Client: The target is a DUF4279 domain-containing protein from Megalodesulfovibrio gigas: MRSVCMSTATCTAQLVIAGRFDPHEFTRLSGMKPTGVRRRGDFIKGTIEQHDQDQWIVATPPRRGGRCEDVLYDLFSLASPHAQNLHFLAQLHGLQSTIRLAVTVEKGASLPVLELSPESLRRMEVLGATLAIHMQPAAD

My starting design is a 66-residue minibinder: MSSSLVIEVKVPGEEGESIYFRIAWRDGKIVLEMDASNASPLLVERARRNLERLKRFVEEYVRSRR

Folding the sequences together gives this model.
Amino acid sequence: MRSVCMSTATCTAQLVIAGRFDPHEFTRLSGMKPTGVRRRGDFIKGTIEQHDQDQWIVATPPRRGGRCEDVLYDLFSLASPHAQNLHFLAQLHGLQSTIRLAVTVEKGASLPVLELSPESLRRMEVLGATLAIHMQPAAD
Amino acid sequence: MSSSLVIEVKVPGEEGESIYFRIAWRDGKIVLEMDASNASPLLVERARRNLERLKRFVEEYVRSRR
């Protein structure tokens, strides 16, 4: 049943805290280890462009199929024990907190229907984070 | 209340076309912005359902906070 094997979206989520700061010190103060760090002036991988901000990043593993909101739940599960502290520290240092939800859509597939529960919206507000959703086609 | 809730969405199309929209809660108002200047009517129609859903989710959330 080839039509049953519908293209599925691959979703990832990242909490990105960005600005002018020391991400190592932010790790120490928050008590949460990031999955990635970028420094202002570092080259953006695969380009000649440079990062214009320091970044502290927690990324989830990708999920295929299911609801895209599931990766937000994964991210919240990782961040939840630290959420108020992360929010406080970001505000104290004038940093921007963004949750980036990347949705990779298979070629020729319909755009996925996005759903956001009130709980997800509440957790974003507790983190002090803007939600950025970037839908992109699969490579090729 | 000065809290903000912002959702930004970029939806790609073919040959570099894209649609951008933003739903924000500010000063007691929901603000919707959309840039479809580089988007075909087909891309706009494909994105419209998600825009409407996200706006409704924000409306429901803001309502529930009271």
């Amino acid at each position: 049943m080839r039509s049953v094997c519908m293209s599925t979206a691959t979703c990832t989520a990242q909490l990105v805290i960005a600005g002018r700061f020391d991400p190592h010190e932010f790790t120490r103060l928050s008590g949460m280890k990031p999955t990635g760090v970028r420094r202002r002036g570092d080259f953006i991988k695969g380009t000649i462009e440079q990062h214009d901000q320091d970044q502290w990043i927690v990324a989830t593993p990708p999920r295929r199929g299911g609801r895209c909101e599931d990766v937000l739940y994964d991210l919240f599960s990782l961040a939840s024990p630290h959420a108020q502290n992360l929010h406080f520290l970001a505000q104290l240092h004038g940093l921007q907190s963004t949750i980036r939800l990347a949705v990779t859509v298979e070629k020729g597939a319909s755009l996925p229907v996005l759903e956001l529960s009130p709980e997800s919206l509440r957790r974003m507000e507790v983190l002090g984070a803007t939600l950025a959703i970037h839908m992109q086609p699969a490579a090729d | 209340m000065s809290s903000s809730l912002v959702i930004e969405v970029k939806v790609p199309g073919e040959e570099g076309e894209s649609i951008y929209f933003r739903i924000a809660w500010r000063d007691g108002k929901i603000v919707l912005e959309m840039d479809a200047s580089n988007a075909s009517p087909l891309l706009v129609e494909r994105a419209r359902r998600n825009l409407e859903r996200l706006k409704r989710f924000v409306e429901e959330y803001v309502r529930s906070r009271r």

How does it sit?

Consultant: All structures and outcomes here are computed predictions, untested at the bench. The binder's first strand pairs with the target strand from Leu131 to Met135 through backbone hydrogen bonds. Its helix follows the target's Leu111 to Leu116 loop and reaches a target helix at Leu121, Arg122 and Glu125.

Client: The first round tries L5V and E8R. Binder Leu5 touches target Leu121, and Glu8 pairs with the target backbone at Leu131 and Ile133.

Consultant: The pair is predicted to weaken binding, so the starting design remains the parent, the best so far. No reliable pose emerges to show which mutation is responsible.

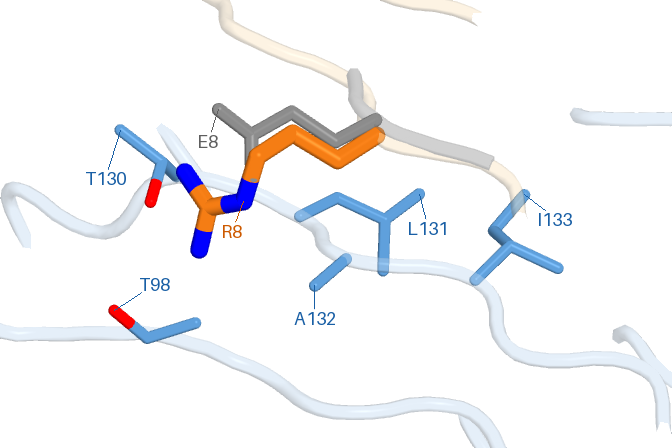
E8R near target Thr130 to Ile133, with the old side chain gray, the new one orange and target residues blue. These views use one predicted model apiece and draw its polar contacts as dashes; some don't hold up in repeat predictions, and the text doesn't count them.

Client: What about V6D and I7V? Val6 touches target Thr130 and pairs with Leu131, against which binder Ile7 rests.

Consultant: Predicted binding weakens sharply, with no dependable pose. Aspartate is a poor strand former and valine shortens a hydrophobic contact, so either could hurt.

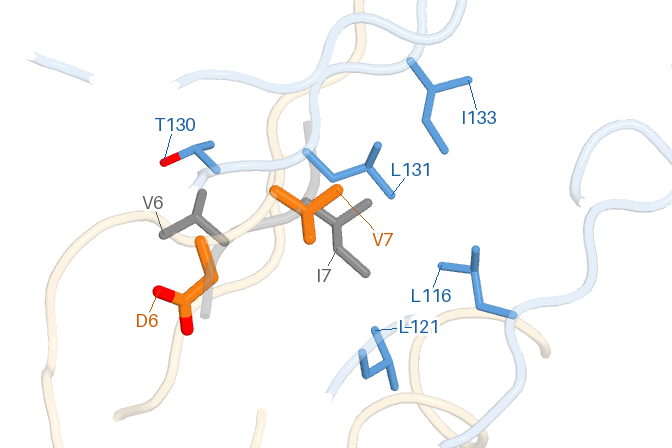
I7V and V6D laid onto the parent's pose, near target Leu121, Thr130 and Leu131.

Client: And V9P, A47Y and N50Y? Val9 touches target Ile133, Ala47 has no steady contact, and Asn50 hydrogen-bonds to the target's Leu114 backbone.

Consultant: These are predicted to weaken binding greatly, and the binder's placement becomes uncertain. Proline may distort the pairing strand, while the tyrosines may be too bulky.

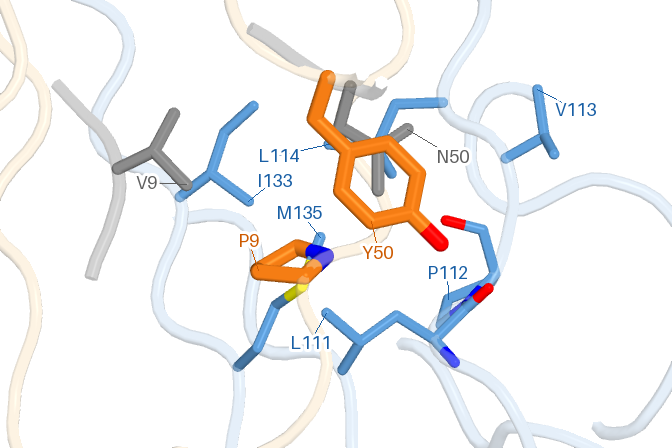
N50Y and V9P laid onto the parent's pose, near target Leu114, Ile133 and Met135.

Client: What does P12L do? Pro12 lies against target Met135 and Gln136.

Consultant: It is predicted to strengthen binding greatly, and becomes the parent. Leu12 contacts target His134 and Gln136 and forms a backbone hydrogen bond with Met135. Unlike proline, leucine has a backbone NH to donate, which probably extends the strand pairing. Binder Arg46 also gains a hydrogen bond to the target's Ala109 backbone.

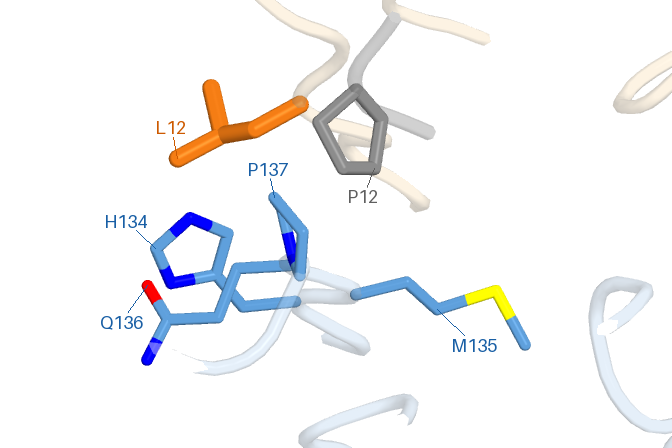
P12L beside target His134, Met135 and Gln136.

Client: Next are K10E and R65K. Lys10 pairs with target Ile133 and Met135 and touches His134; Arg65 forms a salt bridge with target Glu125.

Consultant: Together they strengthen predicted binding, and both are carried forward. The old contacts persist, Glu10 adds a hydrogen bond to target His134, and binder Glu14 now reaches target Lys107, Gly108 and Pro137. A carboxylate plausibly suits histidine better than lysine does, though neither mutation is tried alone.

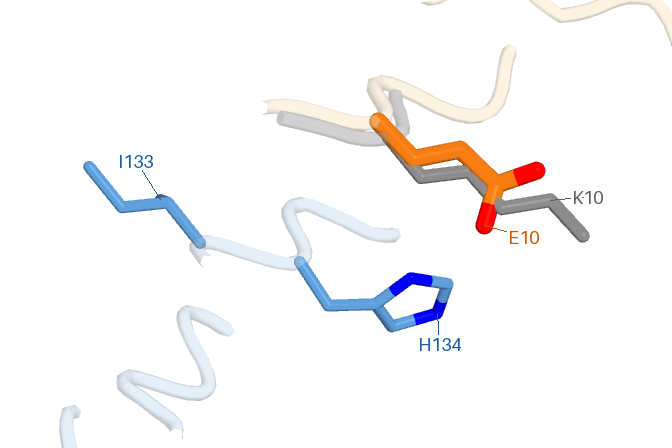
K10E beside target Ile133 and His134.

Client: How about M1N, I7S and N50M? Met1 has no steady contact, Ile7 touches target Leu131, and Asn50 now bonds to the target backbone at Pro112 and Leu114.

Consultant: Binding is expected to weaken severely, and no trustworthy pose results. Serine gives up hydrophobic bulk, and methionine cannot reproduce the amide's hydrogen bonds; either loss could matter.

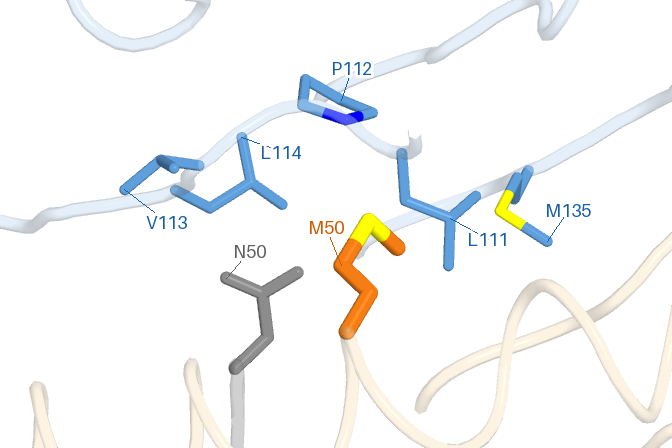
N50M near target Pro112, Val113 and Leu114.

Client: And V6H alone? Val6 sits against target Thr130 and pairs with Leu131.

Consultant: That is predicted to weaken binding. His6 keeps the same contacts, so they don't explain it. Valine's branched side chain may simply favor the strand shape more.

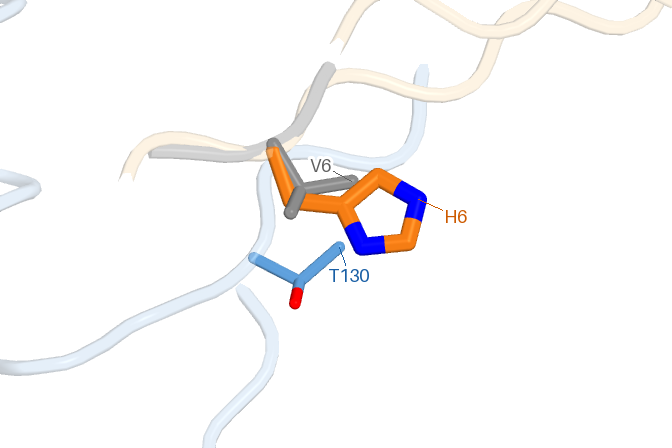
V6H beside target Thr130.

Client: This round has E15D, in a loop, and F21Y, in the second strand. Neither old residue steadily touches the target.

Consultant: Modelled binding weakens. Tyr21 only grazes target Leu114, while binder Glu14 loses its contacts with target Lys107, Gly108 and Pro137. Asp15 might shift its neighbor, but the mutations' effects can't be separated.

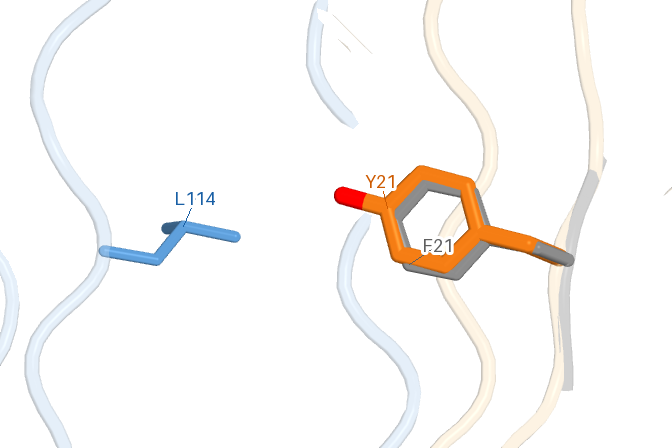
F21Y near target Leu114.

Client: What about Y61W? Tyr61 rests on target Pro118, Leu121 and Arg122 and hydrogen-bonds to Glu125.

Consultant: It is predicted to weaken binding greatly. Trp61 touches target Leu121 and Glu125, but loses the hydrogen bond and the contacts with Pro118 and Arg122. Binder Arg53 also loses its salt bridge to target Glu115. The site seems to suit tyrosine's smaller ring, tipped with a hydroxyl.

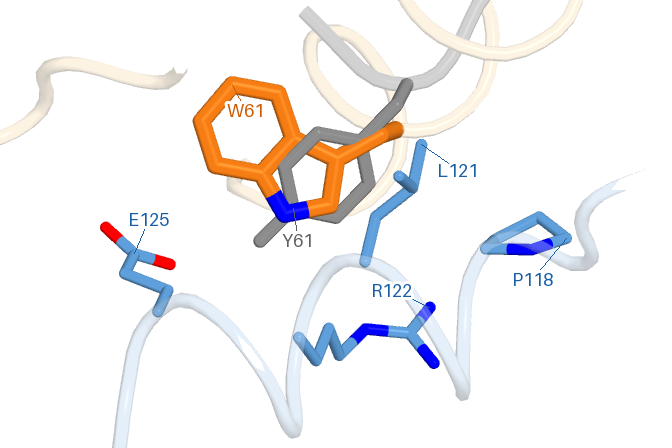
Y61W among target Pro118, Leu121, Arg122 and Glu125.

Client: And L12R with G13V? Leu12 contacts target His134 and Gln136 and pairs with Met135; Gly13 just brushes target Pro137.

Consultant: Much weaker binding is predicted. Arg12 keeps the backbone bond but loses leucine's packing, and Val13 still only brushes Pro137. Binder Glu10 and Glu14 lose contacts too. Strand pairing alone may be insufficient here, or replacing flexible glycine may strain the chain.

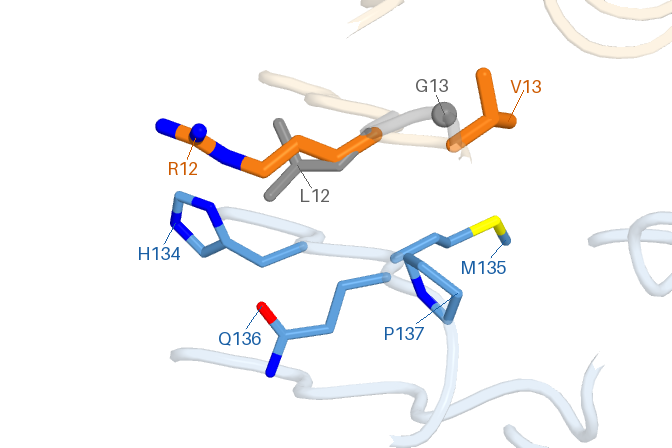
L12R and G13V along target His134 to Pro137.

Client: Next come V6N, L12T and N50F. Val6 touches target Thr130, Leu12 touches target His134 and Gln136, and Asn50 bonds to the target loop's backbone.

Consultant: The set is predicted to weaken binding. Asn6 and Thr12 hydrogen-bond to target Thr130 and His134 respectively, but binder Glu10 loses its own bond to His134. Phe50 meets target Leu114, Ile133 and Met135 while giving up the bonds to the loop. The new contacts apparently don't repay those lost.

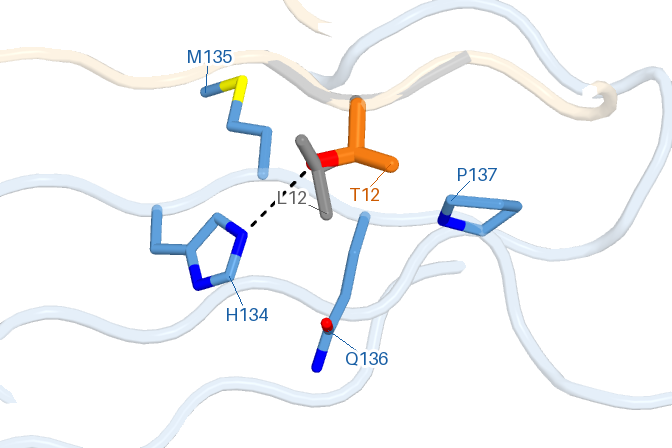
L12T beside target His134, Gln136 and Pro137.

Client: What does R46T do? Arg46 touches target Leu111 and bonds to the Ala109 backbone.

Consultant: It weakens predicted binding. Thr46 still touches Leu111 but is probably too short to reach Ala109. Binder Glu14 also parts from target Lys107, and binder Arg53 loses its salt bridge.

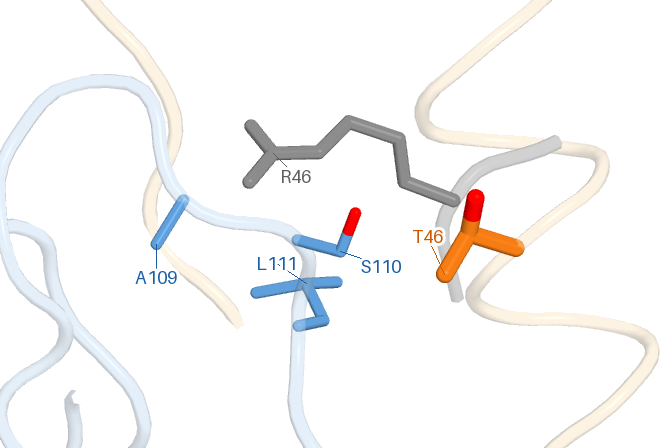
R46T near target Ala109, Ser110 and Leu111.

Client: And L5I, R46E and F57N? Leu5 touches target Leu121, Arg46 meets target Ala109 and Leu111, and Phe57 lies on target Glu115 and Leu116.

Consultant: This combination is predicted to strengthen binding and becomes the parent. Glu46 hydrogen-bonds to target Ser110 and the Leu111 backbone, and Asn57 to the target's Leu116 backbone, while Ile5 hardly reaches Leu121. Binder Ile7, Val9 and Leu43 gain packing against target Leu116, Leu114 and Leu111 respectively. Polar side chains that satisfy the loop's exposed backbone may draw it closer, though no single mutation can take the credit. The Arg53 salt bridge disappears here too, so it seems dispensable.

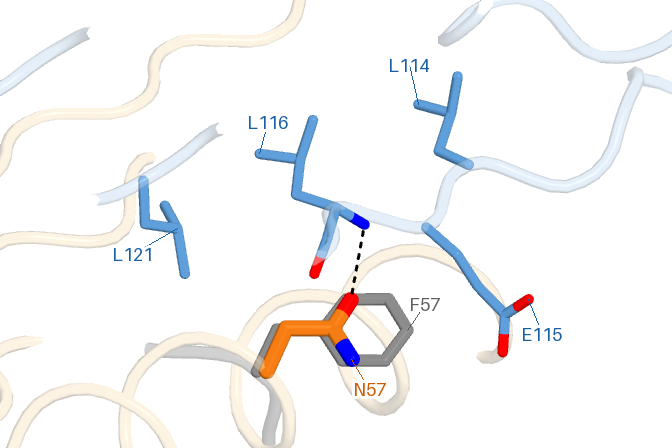
F57N beside target Glu115 and Leu116.

Client: How about E46P, V58I and Y61Q? Glu46 bonds to target Ser110 and Leu111, Val58 grazes target Leu121, and Tyr61 lies along the target helix, bonding to Glu125.

Consultant: Expected binding weakens steeply. Pro46 loses the hydrogen bonds, Ile58 only skims target Leu116, and Gln61 keeps just target Pro118 and Leu121. The newly gained packing on the loop's leucines also goes. Two anchoring sites are probably damaged at once, and proline may disturb the binder's helix.

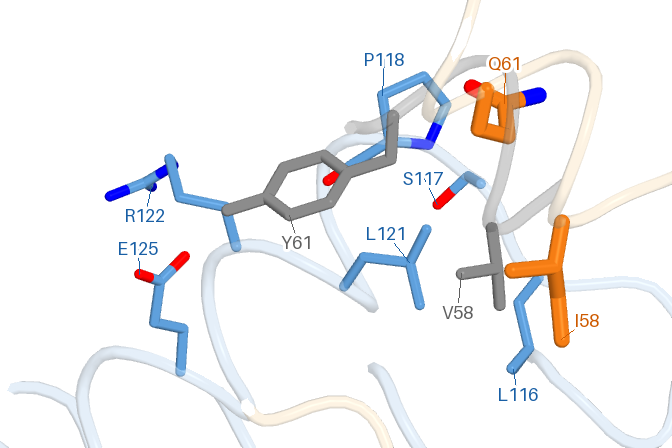
Y61Q and V58I near target Leu116, Pro118, Leu121 and Glu125.

Client: What of D27G and L43F? Asp27 is in a loop with no steady target contact, and Leu43 touches target Leu111.

Consultant: Predicted binding is essentially unchanged, so the parent stays. Phe43 also rests on Leu111, suggesting room for either hydrophobic side chain. Binder Glu46 loses its bond to that residue's backbone, while Glu14 regains target Lys107.

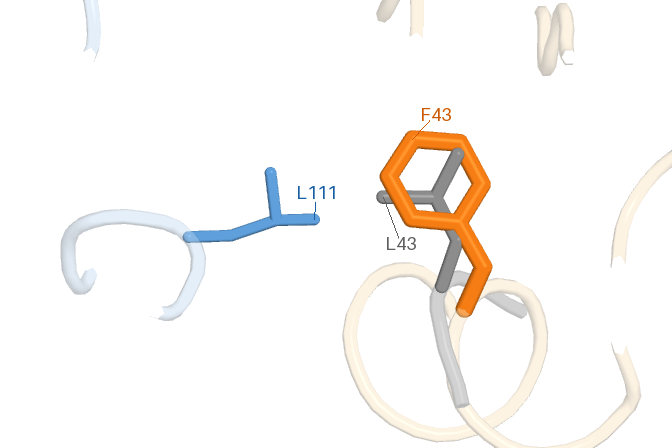
L43F beside target Leu111.

Client: And V11A, D27G and K55L? Val11 touches target Leu111 and Met135; the other two have no lasting contact.

Consultant: They leave modelled binding about the same and are not kept. Ala11 reaches both of valine's partners, so a smaller side chain seems tolerated, and binder Ile5 settles against target Leu121.

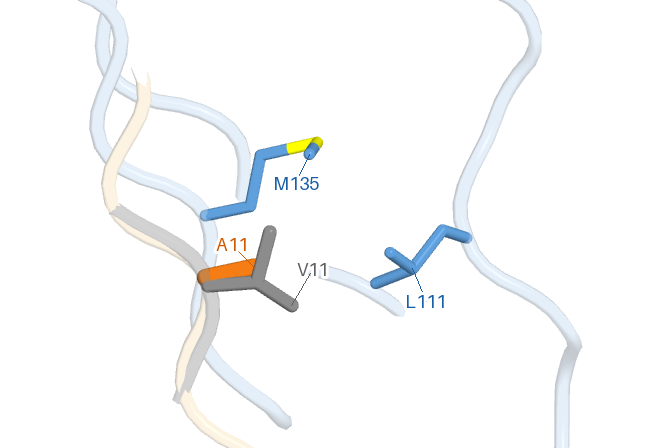
V11A near target Leu111 and Met135.

Client: Which design comes out best overall?

Consultant: The one carrying L5I, K10E, P12L, R46E, F57N and R65K, which has a confidently modelled interface and is predicted to bind far more strongly than the start: MSSSIVIEVEVLGEEGESIYFRIAWRDGKIVLEMDASNASPLLVEEARRNLERLKRNVEEYVRSKR

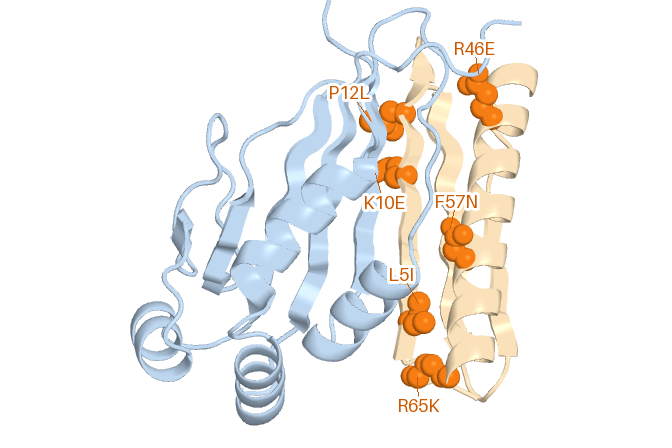
The final complex, with the target pale blue, the binder pale orange and side chains that differ from the start as orange spheres.

Client: So what does this target want from a binder?

Consultant: The predictions favor an unbroken strand, binder positions 6 to 12, paired with target Leu131 to Met135. They prefer valine at 6, hydrophobic side chains at 7, 9 and 11, and leucine at 12, the clearest single gain. Glutamate at 10 appears to suit target His134.

Along the binder's helix, they favor polar side chains that hydrogen-bond to the target loop's backbone, namely Glu46, Asn50 and Asn57, although that evidence comes from combined mutations. Binder Leu43 and Leu54 supply hydrophobic packing alongside. Tyr61 fits the target helix and, with a positive residue at 65, engages target Glu125.

They disfavor proline in the pairing strand, histidine at 6, threonine at 46 and tryptophan at 61. Combinations that shrink Ile7 or replace Leu12, Asn50 or Tyr61 also fare worse, even where new contacts appear.